The target was a transglycosylase SLT domain-containing protein from a marine sediment metagenome.

Target sequence: MIKEHSTANGFDWLLISAQISIESAFLPEAVSPRGAVGLMQIMPSTASWLGTNPSLLIDPEINIKLGCYYNFKIYAEIASDKALALTSITEREKLSLMLASYNSGPYRVRKLRNKYKTWNQIEPHLPTETRTYVINVTNRYSEYRRAQLVQSGKDLNIL

Starting minibinder: MSKKTEALAKIYYKAKEEAEEQGGSDLPKEILKVLKKNLEKPETKKIMEEYGLTPEDFYKLFE

Modelled complex:
Amino acid sequence: MIKEHSTANGFDWLLISAQISIESAFLPEAVSPRGAVGLMQIMPSTASWLGTNPSLLIDPEINIKLGCYYNFKIYAEIASDKALALTSITEREKLSLMLASYNSGPYRVRKLRNKYKTWNQIEPHLPTETRTYVINVTNRYSEYRRAQLVQSGKDLNIL
Amino acid sequence: MSKKTEALAKIYYKAKEEAEEQGGSDLPKEILKVLKKNLEKPETKKIMEEYGLTPEDFYKLFE
Repeated sequence: MIKEHSTANGFDWLLISAQISIESAFLPEAVSPRGAVGLMQIMPSTASWLGTNPSLLIDPEINIKLGCYYNFKIYAEIASDKALALTSITEREKLSLMLASYNSGPYRVRKLRNKYKTWNQIEPHLPTETRTYVINVTNRYSEYRRAQLVQSGKDLNIL
Repeated sequence: MSKKTEALAKIYYKAKEEAEEQGGSDLPKEILKVLKKNLEKPETKKIMEEYGLTPEDFYKLFE
């Protein structure tokens, strides 16, 4: 279910797996003190905004599908930002903006993006929780990518 | 993100902006209608061919 919904929204399933690891430790019934629900820790208000009944967030497949869709909507805005396109923004910076938006809300990051240009300029203005989230997901994603390369090398007898 | 994913996102977002300008009450359905029309445009087909995108790649976003 992770691979299916990741690829349907154009994402590496290892990125989505990294988010799930940091958000819920793969616990489908996780509920945060602030009320975020399930594998991808979706707020009920976010689910409603995305057109999904919040009562369904405990379902692992619905939660992953909605989280991937939320990521895609966020990324699509970032990738289509014309002012941002005039900078030499990297794919890593777009990923960081997407992850920050996921954790902190896209409105907050959009306001910062309108005021500042680069990730390095935006990052200091984000909540500590959001900065930590971006670092933790990025590091976990790198870890999963490295583990996948080792496995592929074993499968192809190259490493 | 891959260049394929970026192209997917940009084509989607253009359809989203056009649908919002039309003021539909069921926005996902309106985006899909605009997207289906936009995917038939020669300029969009050229981008899709360059990055290996098919119409199915877009329809999956709404499933």

Every structure here was computed, and every verdict on binding came from those predictions rather than from measurement.

First came L61E, in the binder's fourth helix. The predicted effect of this swap was much weaker binding. L61 had rested against the target's N9 and F72, and with glutamate there, the model could no longer place the binder with confidence. Presumably a charged group was a poor substitute for a hydrocarbon beside a phenyl ring. The starting sequence remained our working design.

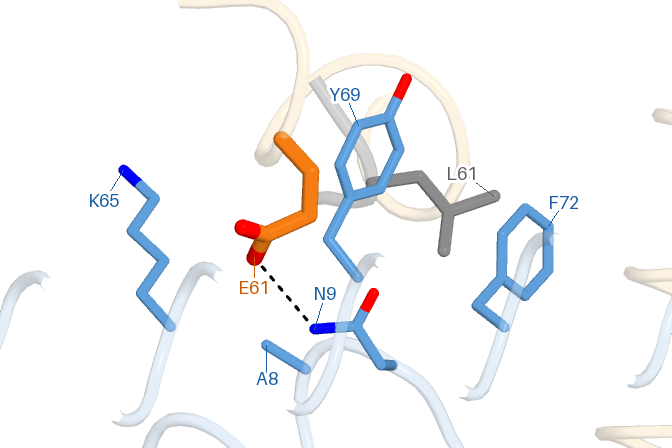
L61E near the target's A8, N9, K65, Y69 and F72, with the old side chain in gray, the new one in orange and target residues in blue. In every panel, a dashed line is a polar contact in that particular model; the description keeps to bonds found in a majority of the models.

The mutant combining Y12G and L61I was predicted to be a far weaker binder than the working design. Y12, in the first helix, had lain across the target's F72 and A76. Glycine removed that ring and tends to destabilize helices, while isoleucine kept position 61 greasy but changed its shape. No reliable complex emerged, and either swap could have been responsible.

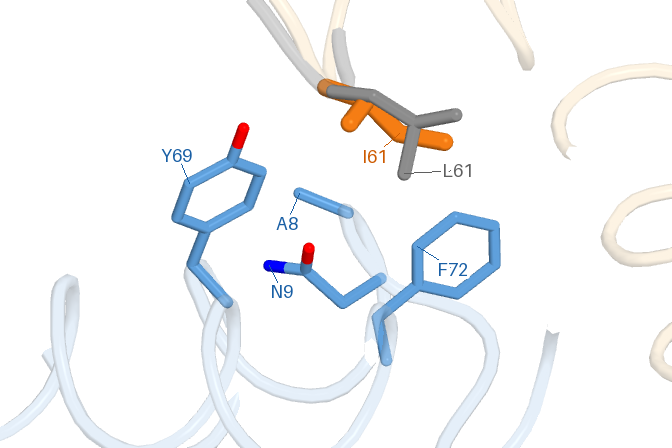
L61I, overlaid on the earlier design's pose, with the target's A8, N9, Y69 and F72.

Grafting A9I onto the working design greatly loosened its predicted grip. The binder's A9, also in the first helix, had nestled among the target's F72, Y75 and A76. With isoleucine, the binding arrangement became uncertain. Alanine lets two helices approach closely, so a reasonable inference is that the branched side chain needed more room than this spot offered.

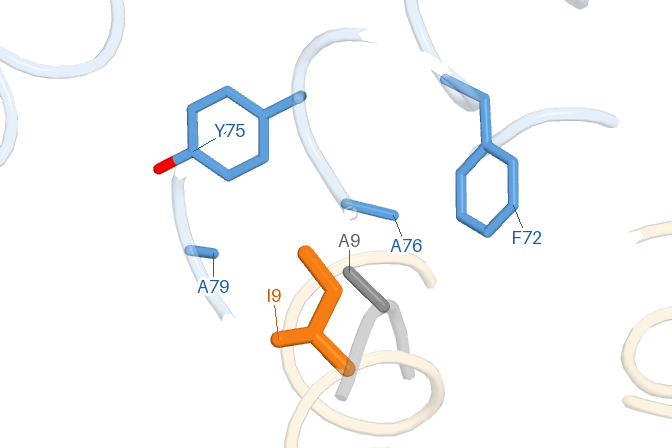
A9I beside the target's F72, Y75, A76 and A79.

Following L8K, one position earlier, the binder was expected to hold the target much less tightly. L8 had touched the target's F72. Lysine kept that contact and added a hydrogen bond to the backbone of the target's A8. Elsewhere, the binder's Y12 reached the target's K73, and L61 traded the target's N9 for Y69. Those contacts don't readily explain the loss, though bringing a charge to the edge of a hydrophobic patch may have cost more than the hydrogen bond repaid.

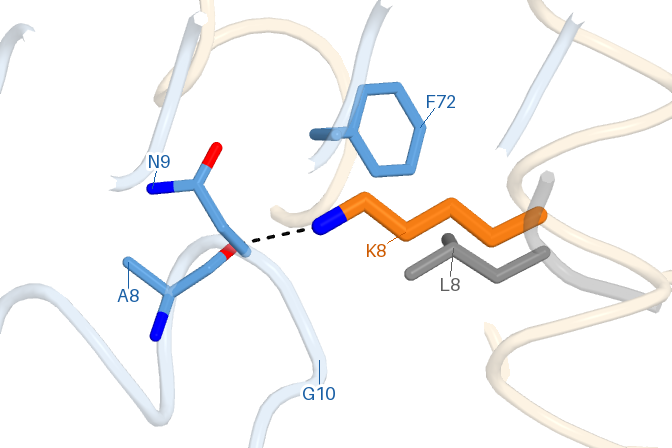
L8K with the target's A8, N9, G10 and F72.

Per the model, A9G probably lowered predicted affinity a great deal. Glycine removed the methyl group that had met the target's F72, Y75 and A76, and the prediction no longer settled on a trustworthy placement. So shrinking this residue fared as badly as enlarging it. Alanine plausibly both filled a small space and steadied the helix.

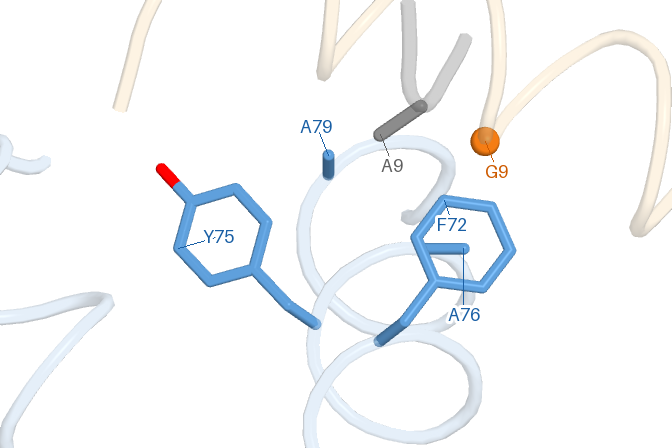
A9G facing the target's F72, Y75, A76 and A79.

The effect of E6H together with L8I was a steep fall in computed binding strength. In the first helix, E6 had formed a salt bridge with the target's K94 while sitting near the like-charged E91. Histidine gave up the negative charge, and isoleucine reshaped the side chain that had touched the target's F72. The docking was too uncertain to show new contacts, and we cannot divide the blame.

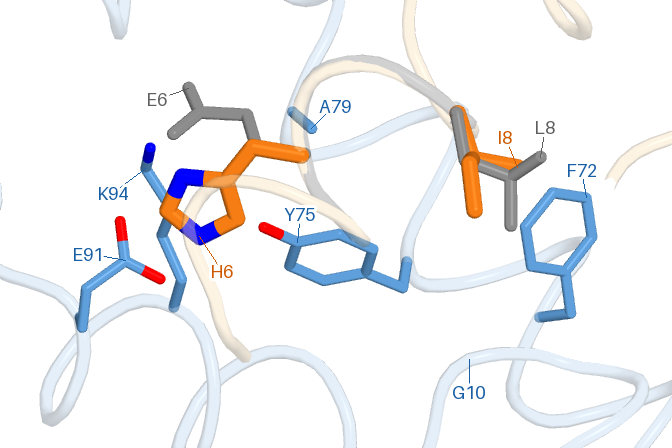
E6H and L8I, overlaid on the earlier design's pose, with the target's G10, F72, Y75, A79, E91 and K94.

The mutant carrying Y13F and L61F came out as a much weaker predicted binder than the working design. Y13, in the first helix, had stretched over the target's A76, E77 and S80, a partly polar surface that may suit a hydroxyl group. Phenylalanine dropped that hydroxyl, and at position 61 it put a rigid ring where leucine had met the target's N9 and F72. Both swaps looked mild, yet together they left the model unsure where the binder belonged.

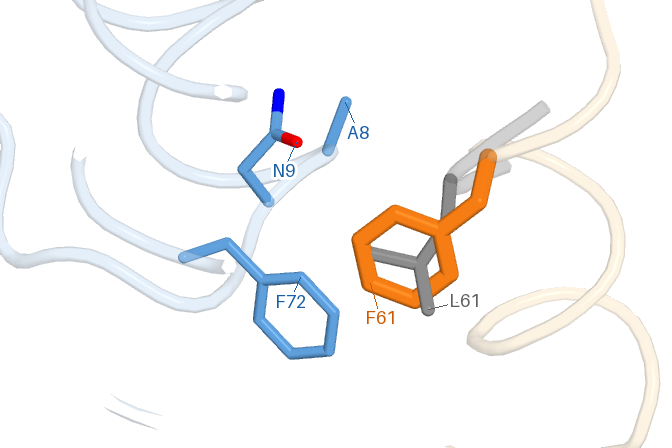
L61F near the target's A8, N9 and F72.

Grafting A9L onto the working design sharply weakened its modelled hold. Alanine's close fit against the target's F72, Y75 and A76 gave way to an unresolved interface. Leucine is comfortable in helices, so poor helix formation was an unlikely explanation. Taken with isoleucine and glycine, it suggested a space sized for about one methyl group.

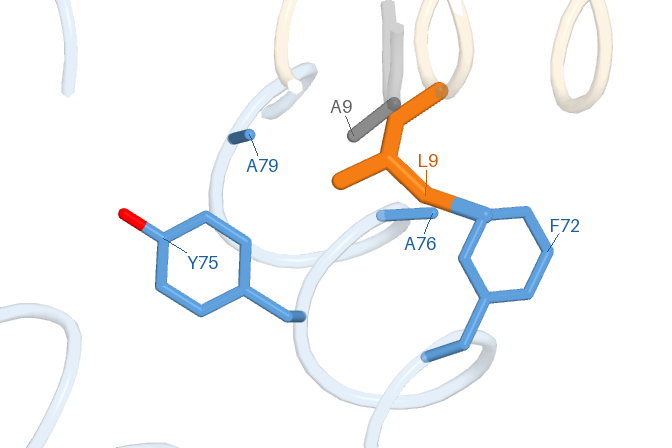
A9L beside the target's F72, Y75, A76 and A79.

Following L8M and L61F together, the binder was predicted to bind far less tightly. Methionine touched the target's F72, as leucine had. F61 kept the contacts with the target's N9 and F72 and also reached Y69. The contacts alone don't account for the decline, and touching more of the target evidently did not guarantee a better fit. The working design was still the starting sequence.

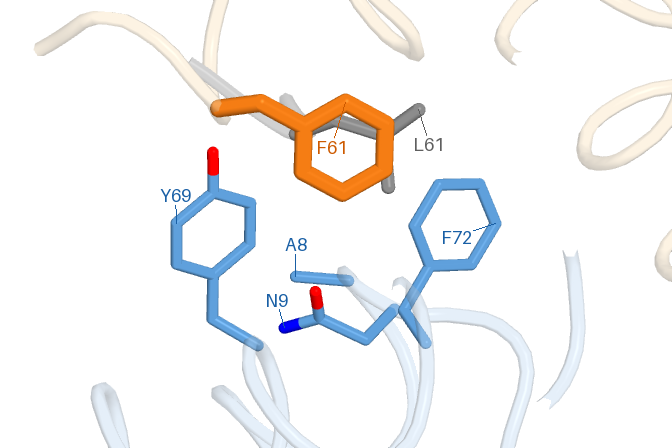
L61F with the target's A8, N9, Y69 and F72.

Per the model, pairing E6R with E63L probably cut affinity severely. Arginine might have complemented the target's E91, but it also put a positive charge where E6 had paired with K94. At the binder's tail, E63 had hydrogen-bonded through its backbone to the target's K65, something leucine could in principle also do. The model found no convincing arrangement. Charge reversal beside K94 was a plausible cause, though it was not tested alone.

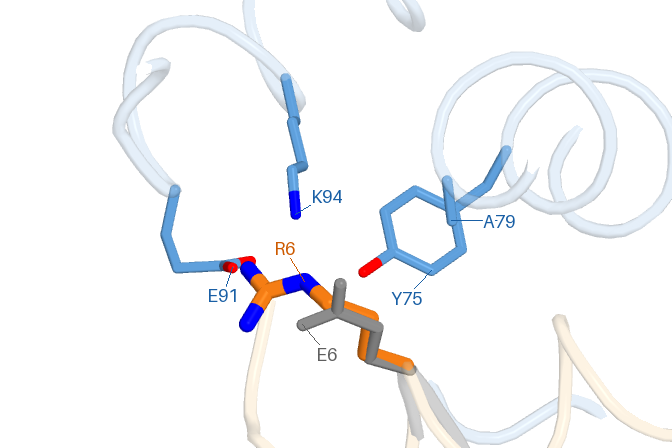
E6R, overlaid on the earlier design's pose, with the target's Y75, A79, E91 and K94.

The predicted effect of L8M with E17Q was stronger binding, and this mutant became the working design. M8 kept the contact with the target's F72, while position 17, further along the first helix, had no lasting target contact before or after. The changes showed up nearby. The binder's Y12 gained a hydrogen bond to the target's Y69 and now leaned against both Y69 and K73. Meanwhile, the binder's T5 lost touch with the target's Y75, and its K10 with A79.

The helix may have settled a little differently, helped by methionine's flexibility or by the loss of a charge. Neither swap can take the credit alone. Still, methionine was clearly tolerated here, which cast suspicion on L61F in the earlier pairing.

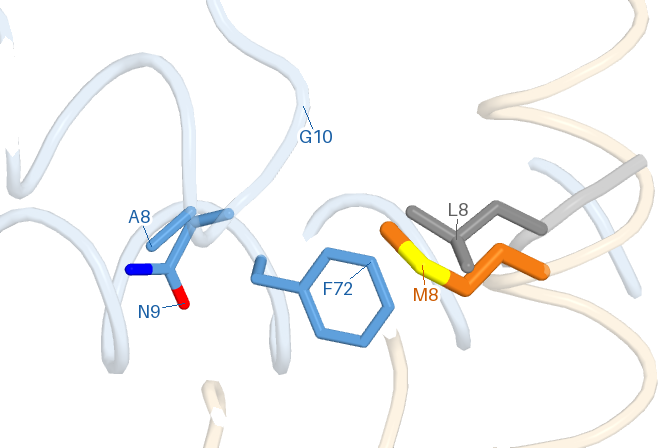
L8M with the target's A8, N9, G10 and F72.

The mutant adding A9N and L61Q was predicted to be a far weaker binder than this new working design. Both swaps put polar amides where nonpolar side chains had met the target's F72, and asparagine was also larger than the alanine tucked beside the target's Y75 and A76. No dependable binding mode remained. That fitted the earlier results at both positions without separating their effects.

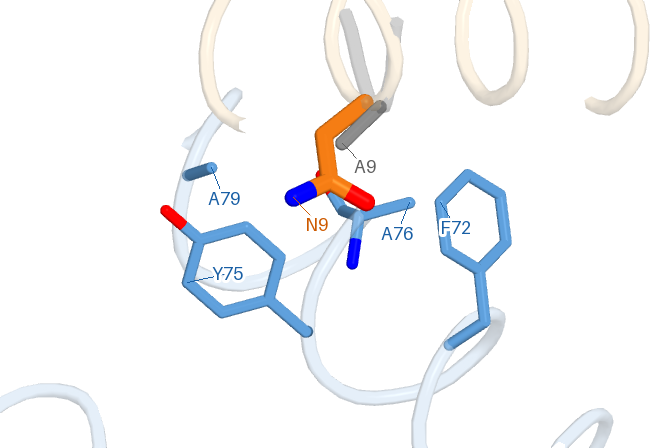
A9N, overlaid on the earlier design's pose, with the target's F72, Y75, A76 and A79.

Grafting Y12F and Y13R onto the working design greatly reduced its expected grip. Y12 had been touching the target's Y69, F72, K73 and A76, and phenylalanine lacked the hydroxyl for a side-chain hydrogen bond to Y69. Arginine replaced the ring lying over the target's A76, E77 and S80. It might have paired with E77, but the model gave no credible complex, and either loss could have mattered.

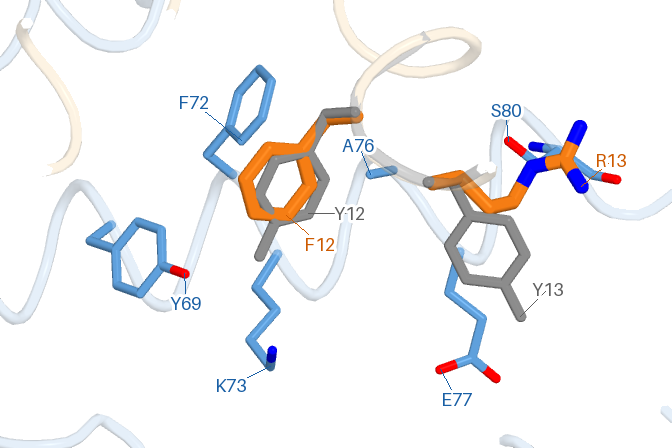
Y12F and Y13R, overlaid on the earlier design's pose, with the target's Y69, F72, K73, A76, E77 and S80.

Following P55K and E63Q, the binder was expected to bind more tightly, and both swaps were carried forward. Position 55, in the fourth helix, stayed clear of the target as proline and as lysine. Q63 preserved the backbone hydrogen bond to the target's K65, so that bond did not require an acidic side chain. The contacts offered no explanation for the gain. Replacing proline might have changed the helix, or the more positive overall charge might have helped.

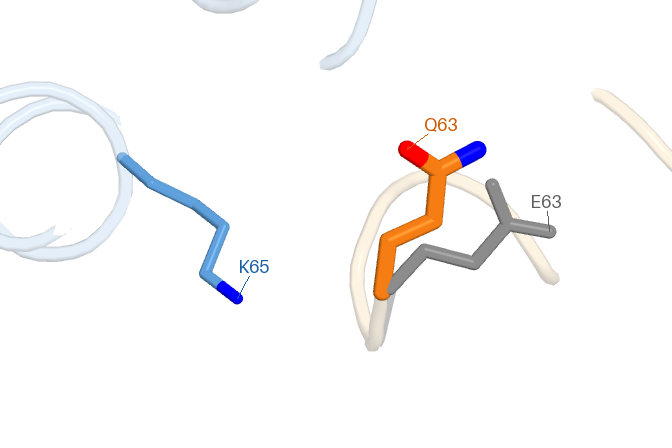
E63Q beside the target's K65.

Per the model, G23L probably boosted affinity, and it too joined the working design. This swap came alone, so the credit was its own, yet neither glycine nor leucine at this first-helix position made a persistent contact with the target. The benefit was presumably indirect. Leucine favors a helix much more than glycine does and may have firmed up the binder's fold.

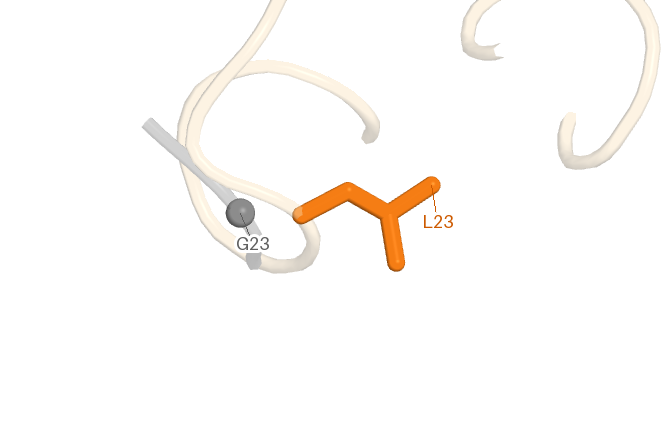
G23L, with no target residue close enough to be drawn.

The expected effect of M1R with E6Y was much weaker binding. M1, just ahead of the first helix, had lain against the target's F11 and Y75, and arginine brought a charge to that aromatic patch. Tyrosine removed the acid that had paired with the target's K94. The binder's position became unreliable, and the swaps were discarded. Every replacement of E6 had now fared badly, though always in company with another swap.

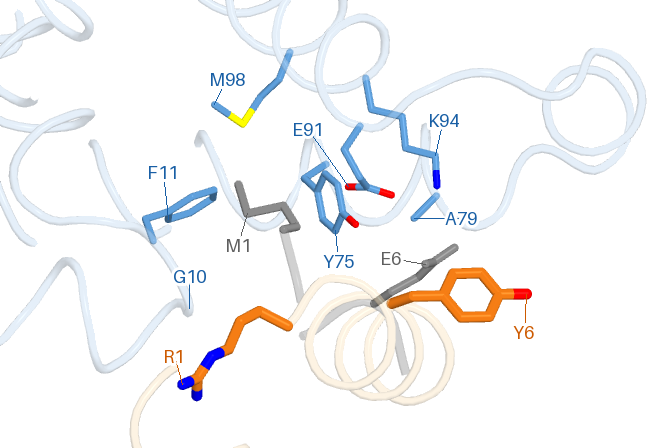
E6Y and M1R, overlaid on the earlier design's pose, with the target's G10, F11, Y75, A79, E91, K94 and M98.

The best design overall therefore carried L8M, E17Q, G23L, P55K and E63Q, and it was predicted to bind far better than the start.

Final sequence: MSKKTEAMAKIYYKAKQEAEEQLGSDLPKEILKVLKKNLEKPETKKIMEEYGLTKEDFYKLFQ

Its interface was modelled with confidence and included contacts not seen at the start. The binder's K16 touched the target's K73, and its D26 met that same lysine through a salt bridge and a backbone hydrogen bond. The binder's P28 rested on the target's L50 and Y69. None of those binder residues had been swapped.

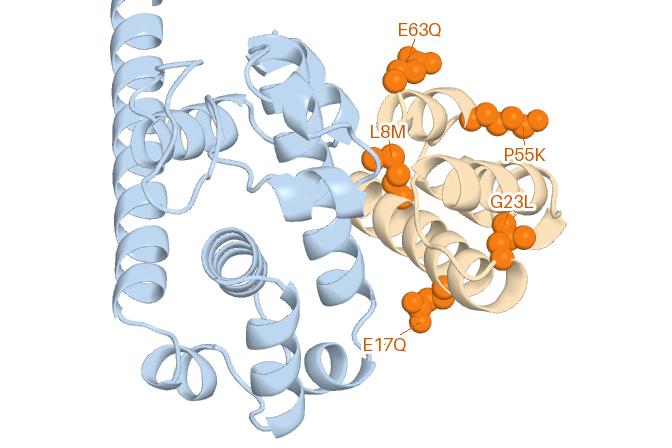
The whole final complex, with the target in pale blue, the binder in pale orange and side chains that differ from the start as orange spheres.

So what did this target want? The predictions favored a close, nonpolar fit around its F72, supplied by binder positions 8, 9, 12 and 61. The clearest preference was for alanine at 9, where both larger and smaller residues did badly. They favored leucine at 61, and methionine or leucine at 8, with charges kept away from both. They also favored keeping tyrosine at 12, reaching the target's Y69, and at 13, covering its A76, E77 and S80, although that evidence came from paired swaps.

Around the rim, the best predictions retained methionine at 1 against the target's F11 and Y75, acids at 6 and 26 for its K94 and K73, and a backbone hydrogen bond from 63 to its K65. Extra bulk or an extra hydrogen bond at the core was no assurance of progress. The predictions favored preserving that core and making changes mostly away from the contact surface, such as leucine for glycine at 23.